A nanobody against a Nocardia terpenica carrier domain

The starting design was a nanobody modelled against a carrier domain-containing protein from Nocardia terpenica. Both chains are numbered sequentially, without an antibody numbering scheme.

Target sequence: MLSRIQLRDIFKVAIRYGVDDSEIGKPLTDDMDLSELGISSLELAEFTVRCEQEAGRELSLDIVMVRRVITVGDLLDLVEEMLVAR

Starting nanobody: QVQLVESGGGLVQSGDSLRLSCTASGRTSIINVMGWYRQAPGKRRELVADIHRNGRIEYADSVKGRFTISRDNTKDTVYLQMNSLKPEDTAVYYCNAFSIRGLRDYWGKGTQVTVSS

Co-folded model of the target and the binder:
Amino acid sequence: MLSRIQLRDIFKVAIRYGVDDSEIGKPLTDDMDLSELGISSLELAEFTVRCEQEAGRELSLDIVMVRRVITVGDLLDLVEEMLVAR
Amino acid sequence: QVQLVESGGGLVQSGDSLRLSCTASGRTSIINVMGWYRQAPGKRRELVADIHRNGRIEYADSVKGRFTISRDNTKDTVYLQMNSLKPEDTAVYYCNAFSIRGLRDYWGKGTQVTVSS
């Protein structure tokens, strides 16, 4: 089962091509806003696929739930809840 | 674990204003998003406006510029200021709170807003 540390590491890898090189080495905090980081639907899809591969299952993220995800912490919380729920 | 109590609905004339409020109680620390949905007769429930824990706000296109969502300092009470009301705004307005922890929506009982021409 994926830990929050592992999820954060997967997220860092998924977004590194979508953010400025100067952002890659900086700590990502849970309060950071995904849209202000310049993270697109492509990086979020990459993150999701990587999480599914590591967990060995589909996460079935609902568009209504995803719309309500604003920050890095929200995204990690959502994936954690999806892993527990199914 | 979360209860929502709405107030402020009523019957008004086209062009009038109304202010709705919704207060959350219980385990309010788990709430990520609070806001307002509405359901007109024969239509699906639709988002009107919401405000995220970090202050990010969304509005439906049909209400932008006329409605304003805000909240008090405790973040447990949200307000919807509805200006320039139209008959098309007639609906039951529901307060909503969503928690990512538990993947749960909480709903108020709804408050009727009726705008006559």

Every structure and binding effect described here was computed, and none was measured.

The binder's CDR2 lay over the target loop carrying I70 and T71, with its D50 and E58 forming salt bridges to the target's R67. The binder's V33, Y37, N96, F98 and D105 gathered around the neighbouring R68 of the target. From CDR3, I100 through L103 followed the target helix bearing D74, D77, L78, E80 and E81. Each step mutated the incumbent, the best design up to that point, and was compared with it.

Step 1. The short version for V33→S/H52→L: likely no change in binding. In CDR1, serine replaced valine's packing against the target's R68 with a hydrogen bond. In CDR2, leucine kept histidine's contact with the target's I70 but could not keep its hydrogen bond to D74. The binder's R56 also lost its contacts, while I100 reached the target's V69. Gains and losses may have cancelled, and the starting design remained the incumbent.

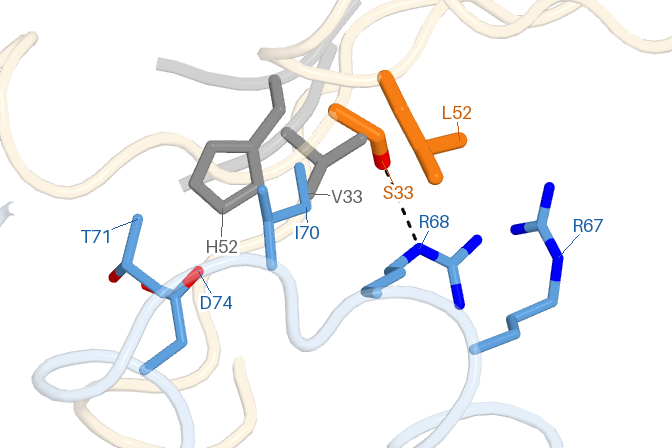
H52→L and V33→S near the target's R67, R68, I70, T71 and D74, with old side chains gray, new ones orange and target residues blue. Dashes in these pictures mark polar contacts in a single prediction; a bond that most other predictions lack is treated as absent in the text.

Step 2. What happened to predicted binding with H52→L/F98→Y was that it went up. Leucine again gave up the bond to the target's D74 while staying against I70, a natural partner for a nonpolar side chain. In CDR3, tyrosine packed against the target's R68 as phenylalanine had; aromatic rings suit arginine's flat, charged end. The binder's N54 gained contact with the target's I70, although its Y37 and R56 lost polar contacts. Neither mutation was tested alone, and both entered the incumbent.

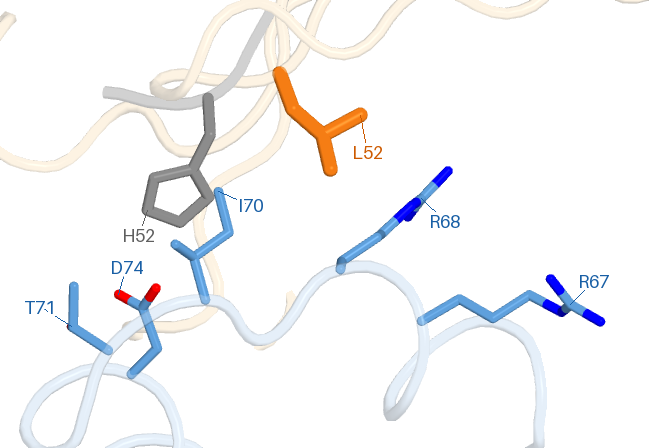
H52→L beside the target's R67, R68, I70, T71 and D74.

Step 3. In the G102→E variant, the binder's predicted hold on the target was far weaker, and no reliable pose emerged. This CDR3 glycine had hydrogen-bonded through its backbone to the target's E81. Glutamate would bring bulk and negative charge up to that acid, and would restrict the loop's backbone more than glycine does. Any of these could explain why it failed to displace the incumbent.

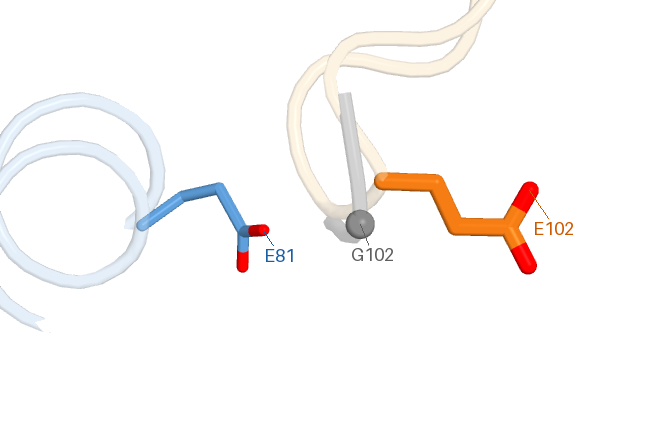
G102→E beside the target's E81.

Step 4. The short version for R56→E/I100→P: likely much worse binding, with no dependable placement on the target. In CDR2, R56 had hydrogen-bonded to the backbone of the target's R67, which glutamate is poorly equipped to do. In CDR3, I100 had rested against the target's D74, D77 and L78, and proline would shorten that reach and constrain the loop. The two effects could not be separated, and the pair was dropped.

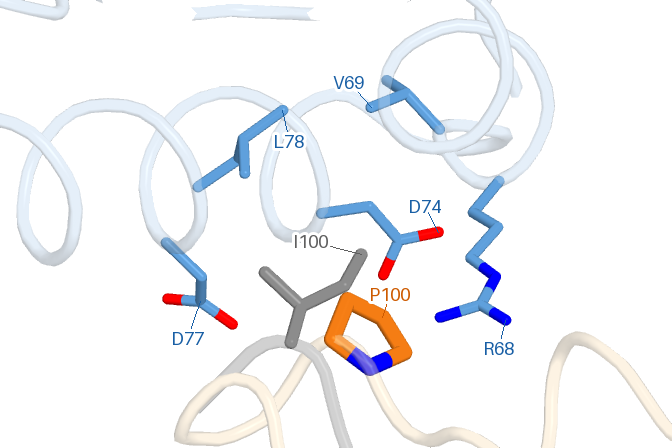
I100→P among the target's R68, V69, D74, D77 and L78.

Step 5. With R53→K, predicted binding went up. This CDR2 arginine had formed a salt bridge with the target's D74. Lysine preserved the bridge and also packed against the target's I70. Its slimmer end may have fitted better where an acid and a hydrophobic residue lie side by side. K53 joined L52 and Y98 in the incumbent.

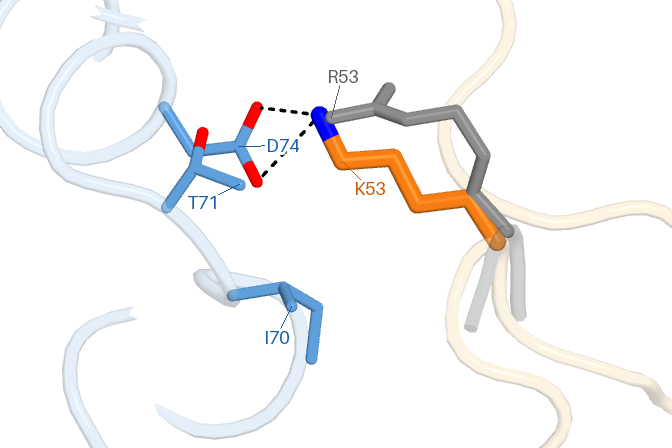
R53→K near the target's I70, T71 and D74.

Step 6. In the N54→L/E58→N variant, the binder's modelled hold was much weaker. Both positions lie in CDR2. Leucine kept asparagine's contact with the target's I70 and added D33, but neutral N58 lost glutamate's salt bridge to the target's R67. New salt bridges from the binder's R56 and R101 did not rescue the design. The lost charge pair was a plausible cause, though not an isolated one, and the incumbent stood.

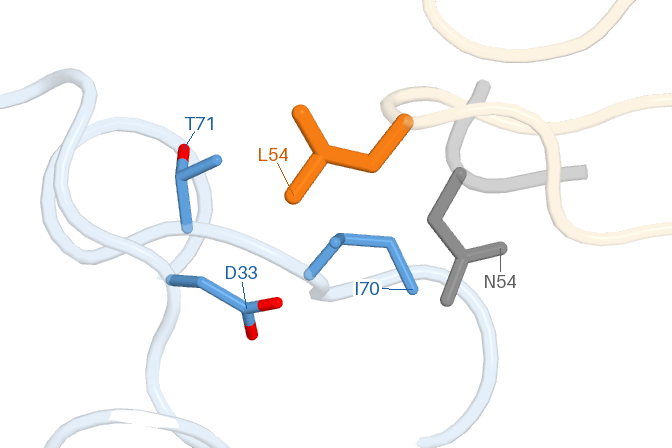
N54→L near the target's D33, I70 and T71.

Step 7. The short version for V33→S alone: likely worse binding. Serine again exchanged packing against the target's R68 for a hydrogen bond, and the binder's R101 gained a salt bridge to the target's E81. In this setting, valine's nonpolar surface was apparently worth more than the added polar contacts, so valine stayed.

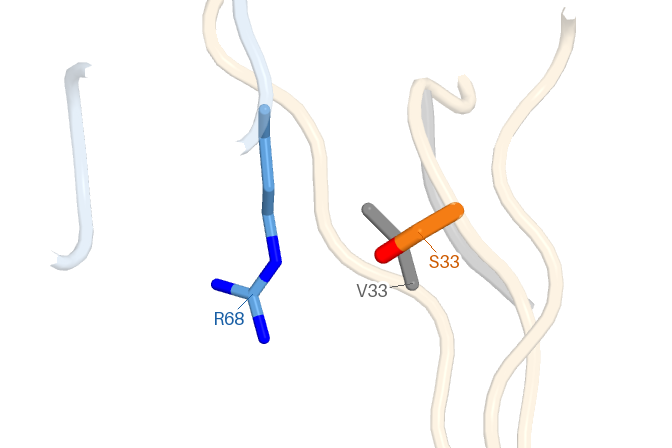
V33→S beside the target's R68.

Step 8. Under V33→S/E58→N/S99→A, computed binding fell steeply. The binder's S33 now only grazed the target's R68, and N58 only grazed R67, so both valine's packing and glutamate's salt bridge were gone. Position 99 in CDR3 had no lasting target contact as either residue. The fall exceeded that for V33→S alone, implicating at least one of the other mutations, and none was kept.

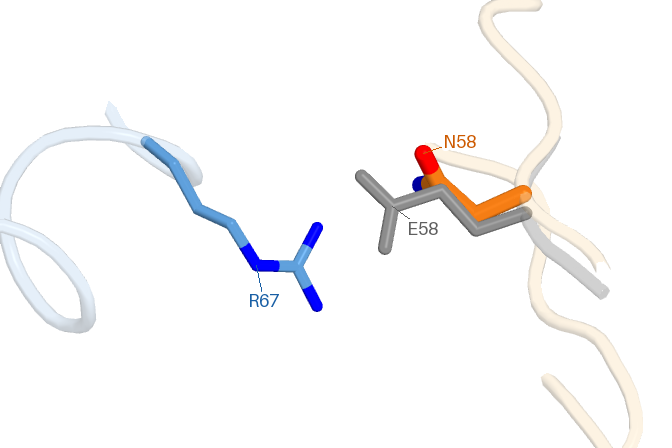
E58→N beside the target's R67.

Step 9. In the N54→L variant, the binder's hold was predicted to be weaker. Leucine spread over the target's D33, I70 and T71, where asparagine had touched only I70. The binder's K53, R56 and D105 gained contacts too, while I100 lost the target's V69. These mostly added contacts did not explain the decline, and the incumbent stayed. The milder loss than in step 6 did show that E58→N had carried a cost of its own there.

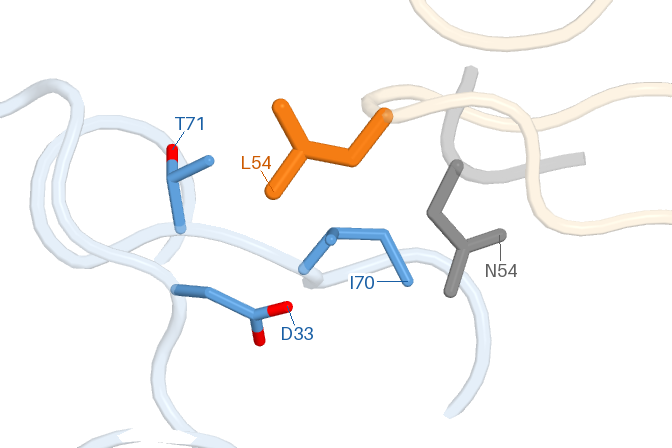
N54→L against the target's D33, I70 and T71.

Step 10. The short version for D105→E: probably worse binding. In the incumbent, this CDR3 aspartate had no stable target contact. The longer glutamate kept the charge but merely brushed the target's R68, without forming a salt bridge. The contacts offered no clear reason for the loss, and the mutation was set aside.

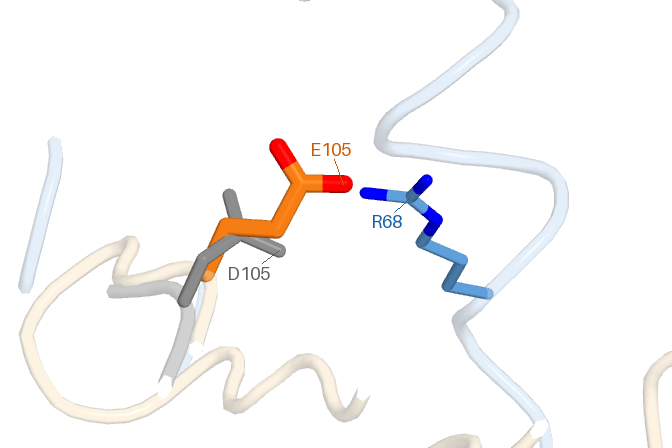
D105→E near the target's R68.

Step 11. What happened to predicted binding with Y98→L/I100→V/R101→L was that it dropped sharply, leaving no trustworthy pose. These CDR3 mutations removed the ring lying against the target's R68, shortened the side chain touching V69, D74, D77 and L78, and eliminated a salt bridge to D77. Removing the binder's R101 also took a positive charge away from the target's R4, but any such relief was evidently insufficient. No single mutation could be blamed, and all were discarded.

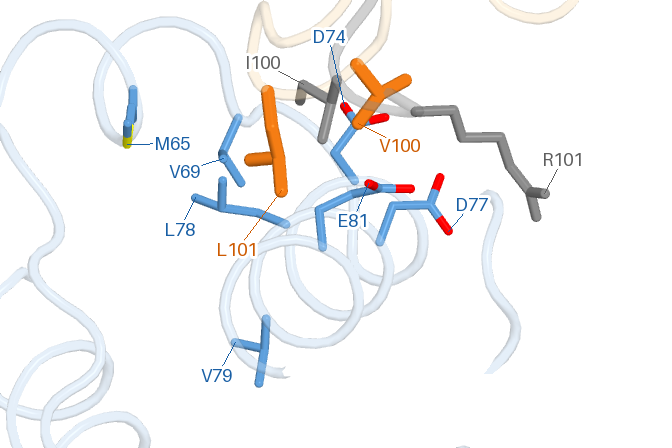
R101→L and I100→V laid onto the earlier design's pose, with the target's M65, V69, D74, D77, L78, V79 and E81.

Step 12. In the L52→W variant, the binder's computed hold was far weaker. Leucine had by now only lightly touched the target's R67, R68 and I70. Tryptophan packed against I70 and hydrogen-bonded to the R68 backbone, but the binder's V33 lost R68, and its K53 lost both I70 and the D74 salt bridge. The binder's N32 and N54 found new partners, suggesting that the large ring had shifted the pose. Leucine was retained.

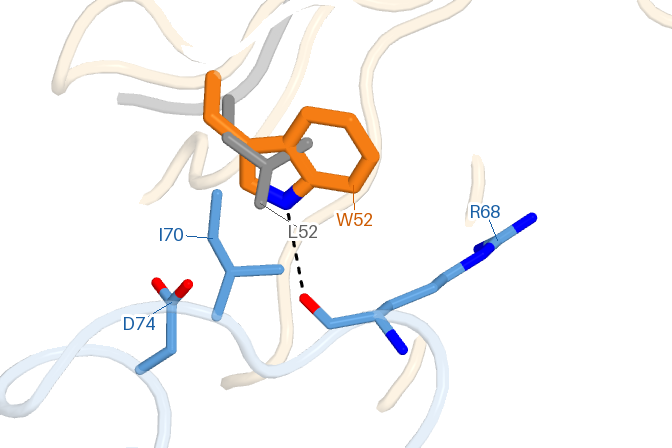
L52→W with the old binder laid onto the new pose, near the target's R68, I70 and D74.

Step 13. The short version for R56→N/G102→I/L103→Y: likely far worse binding, without a credible pose. The binder's R56 had only skimmed the target's R67, whereas G102 had bonded to the target's E81 and L103 had packed against it. Larger residues there may have crowded the helix. Together with step 3, this suggested that position 102 needed glycine's small size or flexibility, although the accompanying mutations blurred the evidence. The incumbent was unchanged.

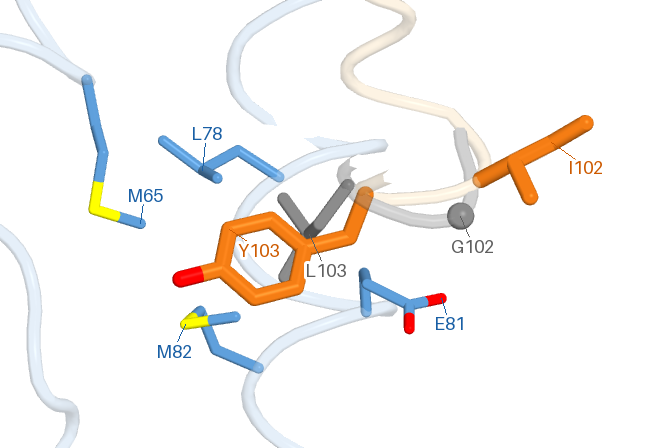
L103→Y and G102→I near the target's M65, L78, E81 and M82.

Step 14. With V33→S/N54→L/D105→E, predicted binding rose. The binder's S33 hydrogen-bonded to the target's R68 in place of valine's packing, L54 extended from I70 to D33 and T71, and position 105 still had no persistent contact. Elsewhere, the binder's N32 packed against the target's R68, its D50 formed a salt bridge with that arginine, and its K53 packed against D74. Each mutation had been unfavorable alone in the same incumbent, so the benefit belonged to the combination, perhaps through a resettling around R68. All three were carried forward.

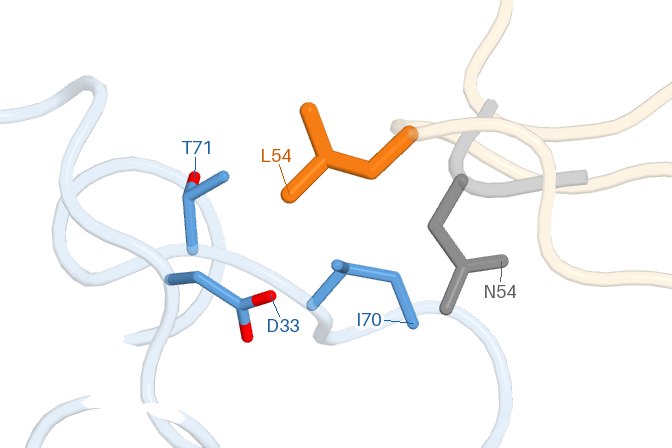
N54→L with the target's D33, I70 and T71.

Step 15. In the I100→Y/R104→W variant, the binder's expected hold was much weaker, and its position could not be reliably modelled. The binder's I100 had nestled among the target's M65, R68, V69, D74, D77 and L78, while its CDR3 neighbour R104 had scarcely reached M65. Tyrosine may have been too large for that niche, although tryptophan's bulk or the lost positive charge could also have mattered. Neither was adopted.

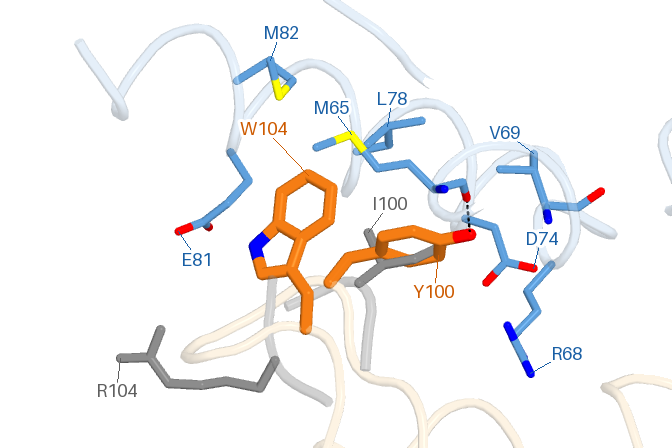
I100→Y and R104→W near the target's M65, R68, V69, D74, L78, E81 and M82.

Step 16. The short version for S33→G/Y98→H: likely much worse binding, with no convincing pose. Glycine removed the hydroxyl that had bonded to the target's R68. Histidine offered a smaller, more polar ring where tyrosine had covered the target's V64, M65 and R68. Both plausibly loosened the grip around that arginine, and the incumbent was kept.

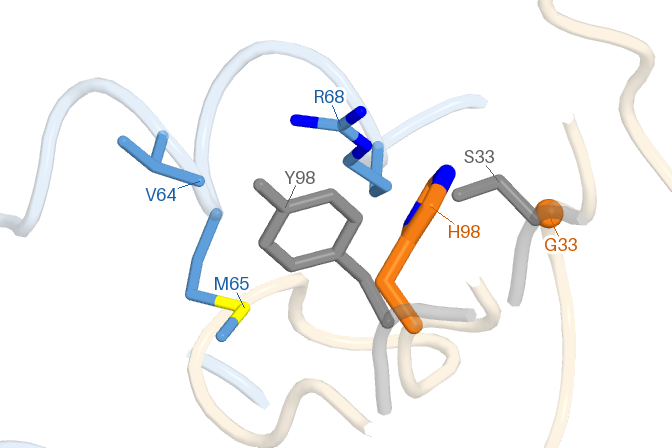
Y98→H and S33→G laid onto the earlier design's pose, near the target's V64, M65 and R68.

Step 17. With L54→S/E58→L, modelled binding went down a long way. Serine kept the target's I70 but lost D33 and T71. The binder's K53 stopped packing against the target's D74, and its R56 lost its bonds to D33 and S35. The binder's E58 had no regular contact in this incumbent, and leucine only glanced off the target's R67, so a broken salt bridge there could not be the explanation. CDR2 may have loosened more generally, and the pair was rejected.

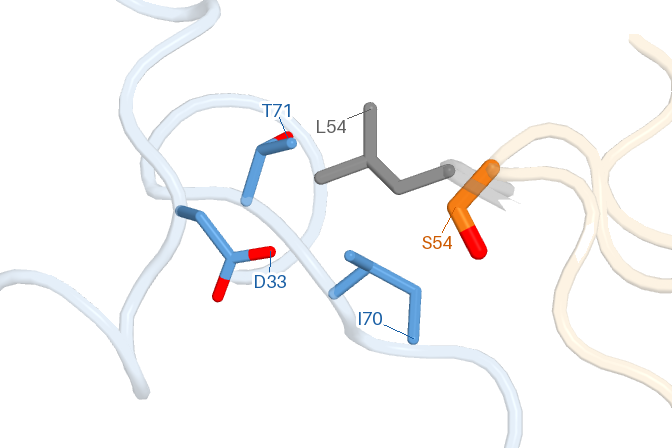
L54→S near the target's D33, I70 and T71.

The best design overall came from step 14 and carried V33→S/H52→L/R53→K/N54→L/F98→Y/D105→E. It was predicted to bind far better than the start, with moderate confidence in the modelled interface.

Final nanobody: QVQLVESGGGLVQSGDSLRLSCTASGRTSIINSMGWYRQAPGKRRELVADILKLGRIEYADSVKGRFTISRDNTKDTVYLQMNSLKPEDTAVYYCNAYSIRGLREYWGKGTQVTVSS

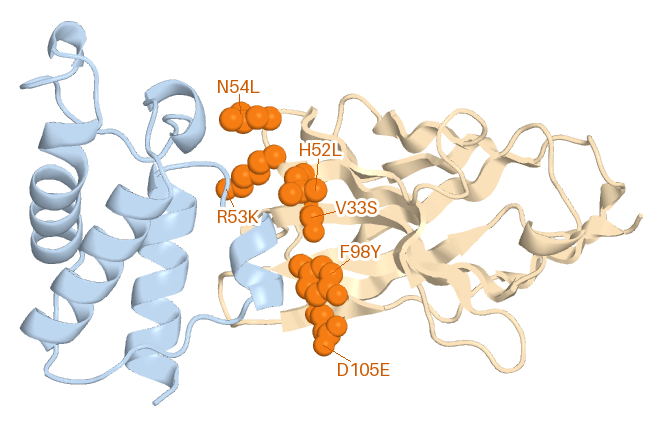
The whole final complex, with the target pale blue, the binder pale orange and side chains that differ from the start as orange spheres.

The predictions favored a binder that surrounded the target's R68, using an aromatic ring at 98 and the polar N32, S33 and D50. Over the target's I70 loop, they favored leucines at binder positions 52 and 54, K53 paired with the target's D74, and R56 reaching D33 and S35. S33 and L54 helped only as a set with E105. Along the target's acidic helix, the preferred CDR3 kept I100 against V69 and L78, a positive R101 facing D77, E80 and E81, and G102 and L103 against E81.

The predictions argued against tryptophan at binder position 52 and glutamate at 102. Every variant replacing the binder's R56, E58, Y98, I100 or R101 also fared badly, though always with other mutations present. Added contacts alone were a poor guide, and a mutation's predicted value depended on what accompanied it.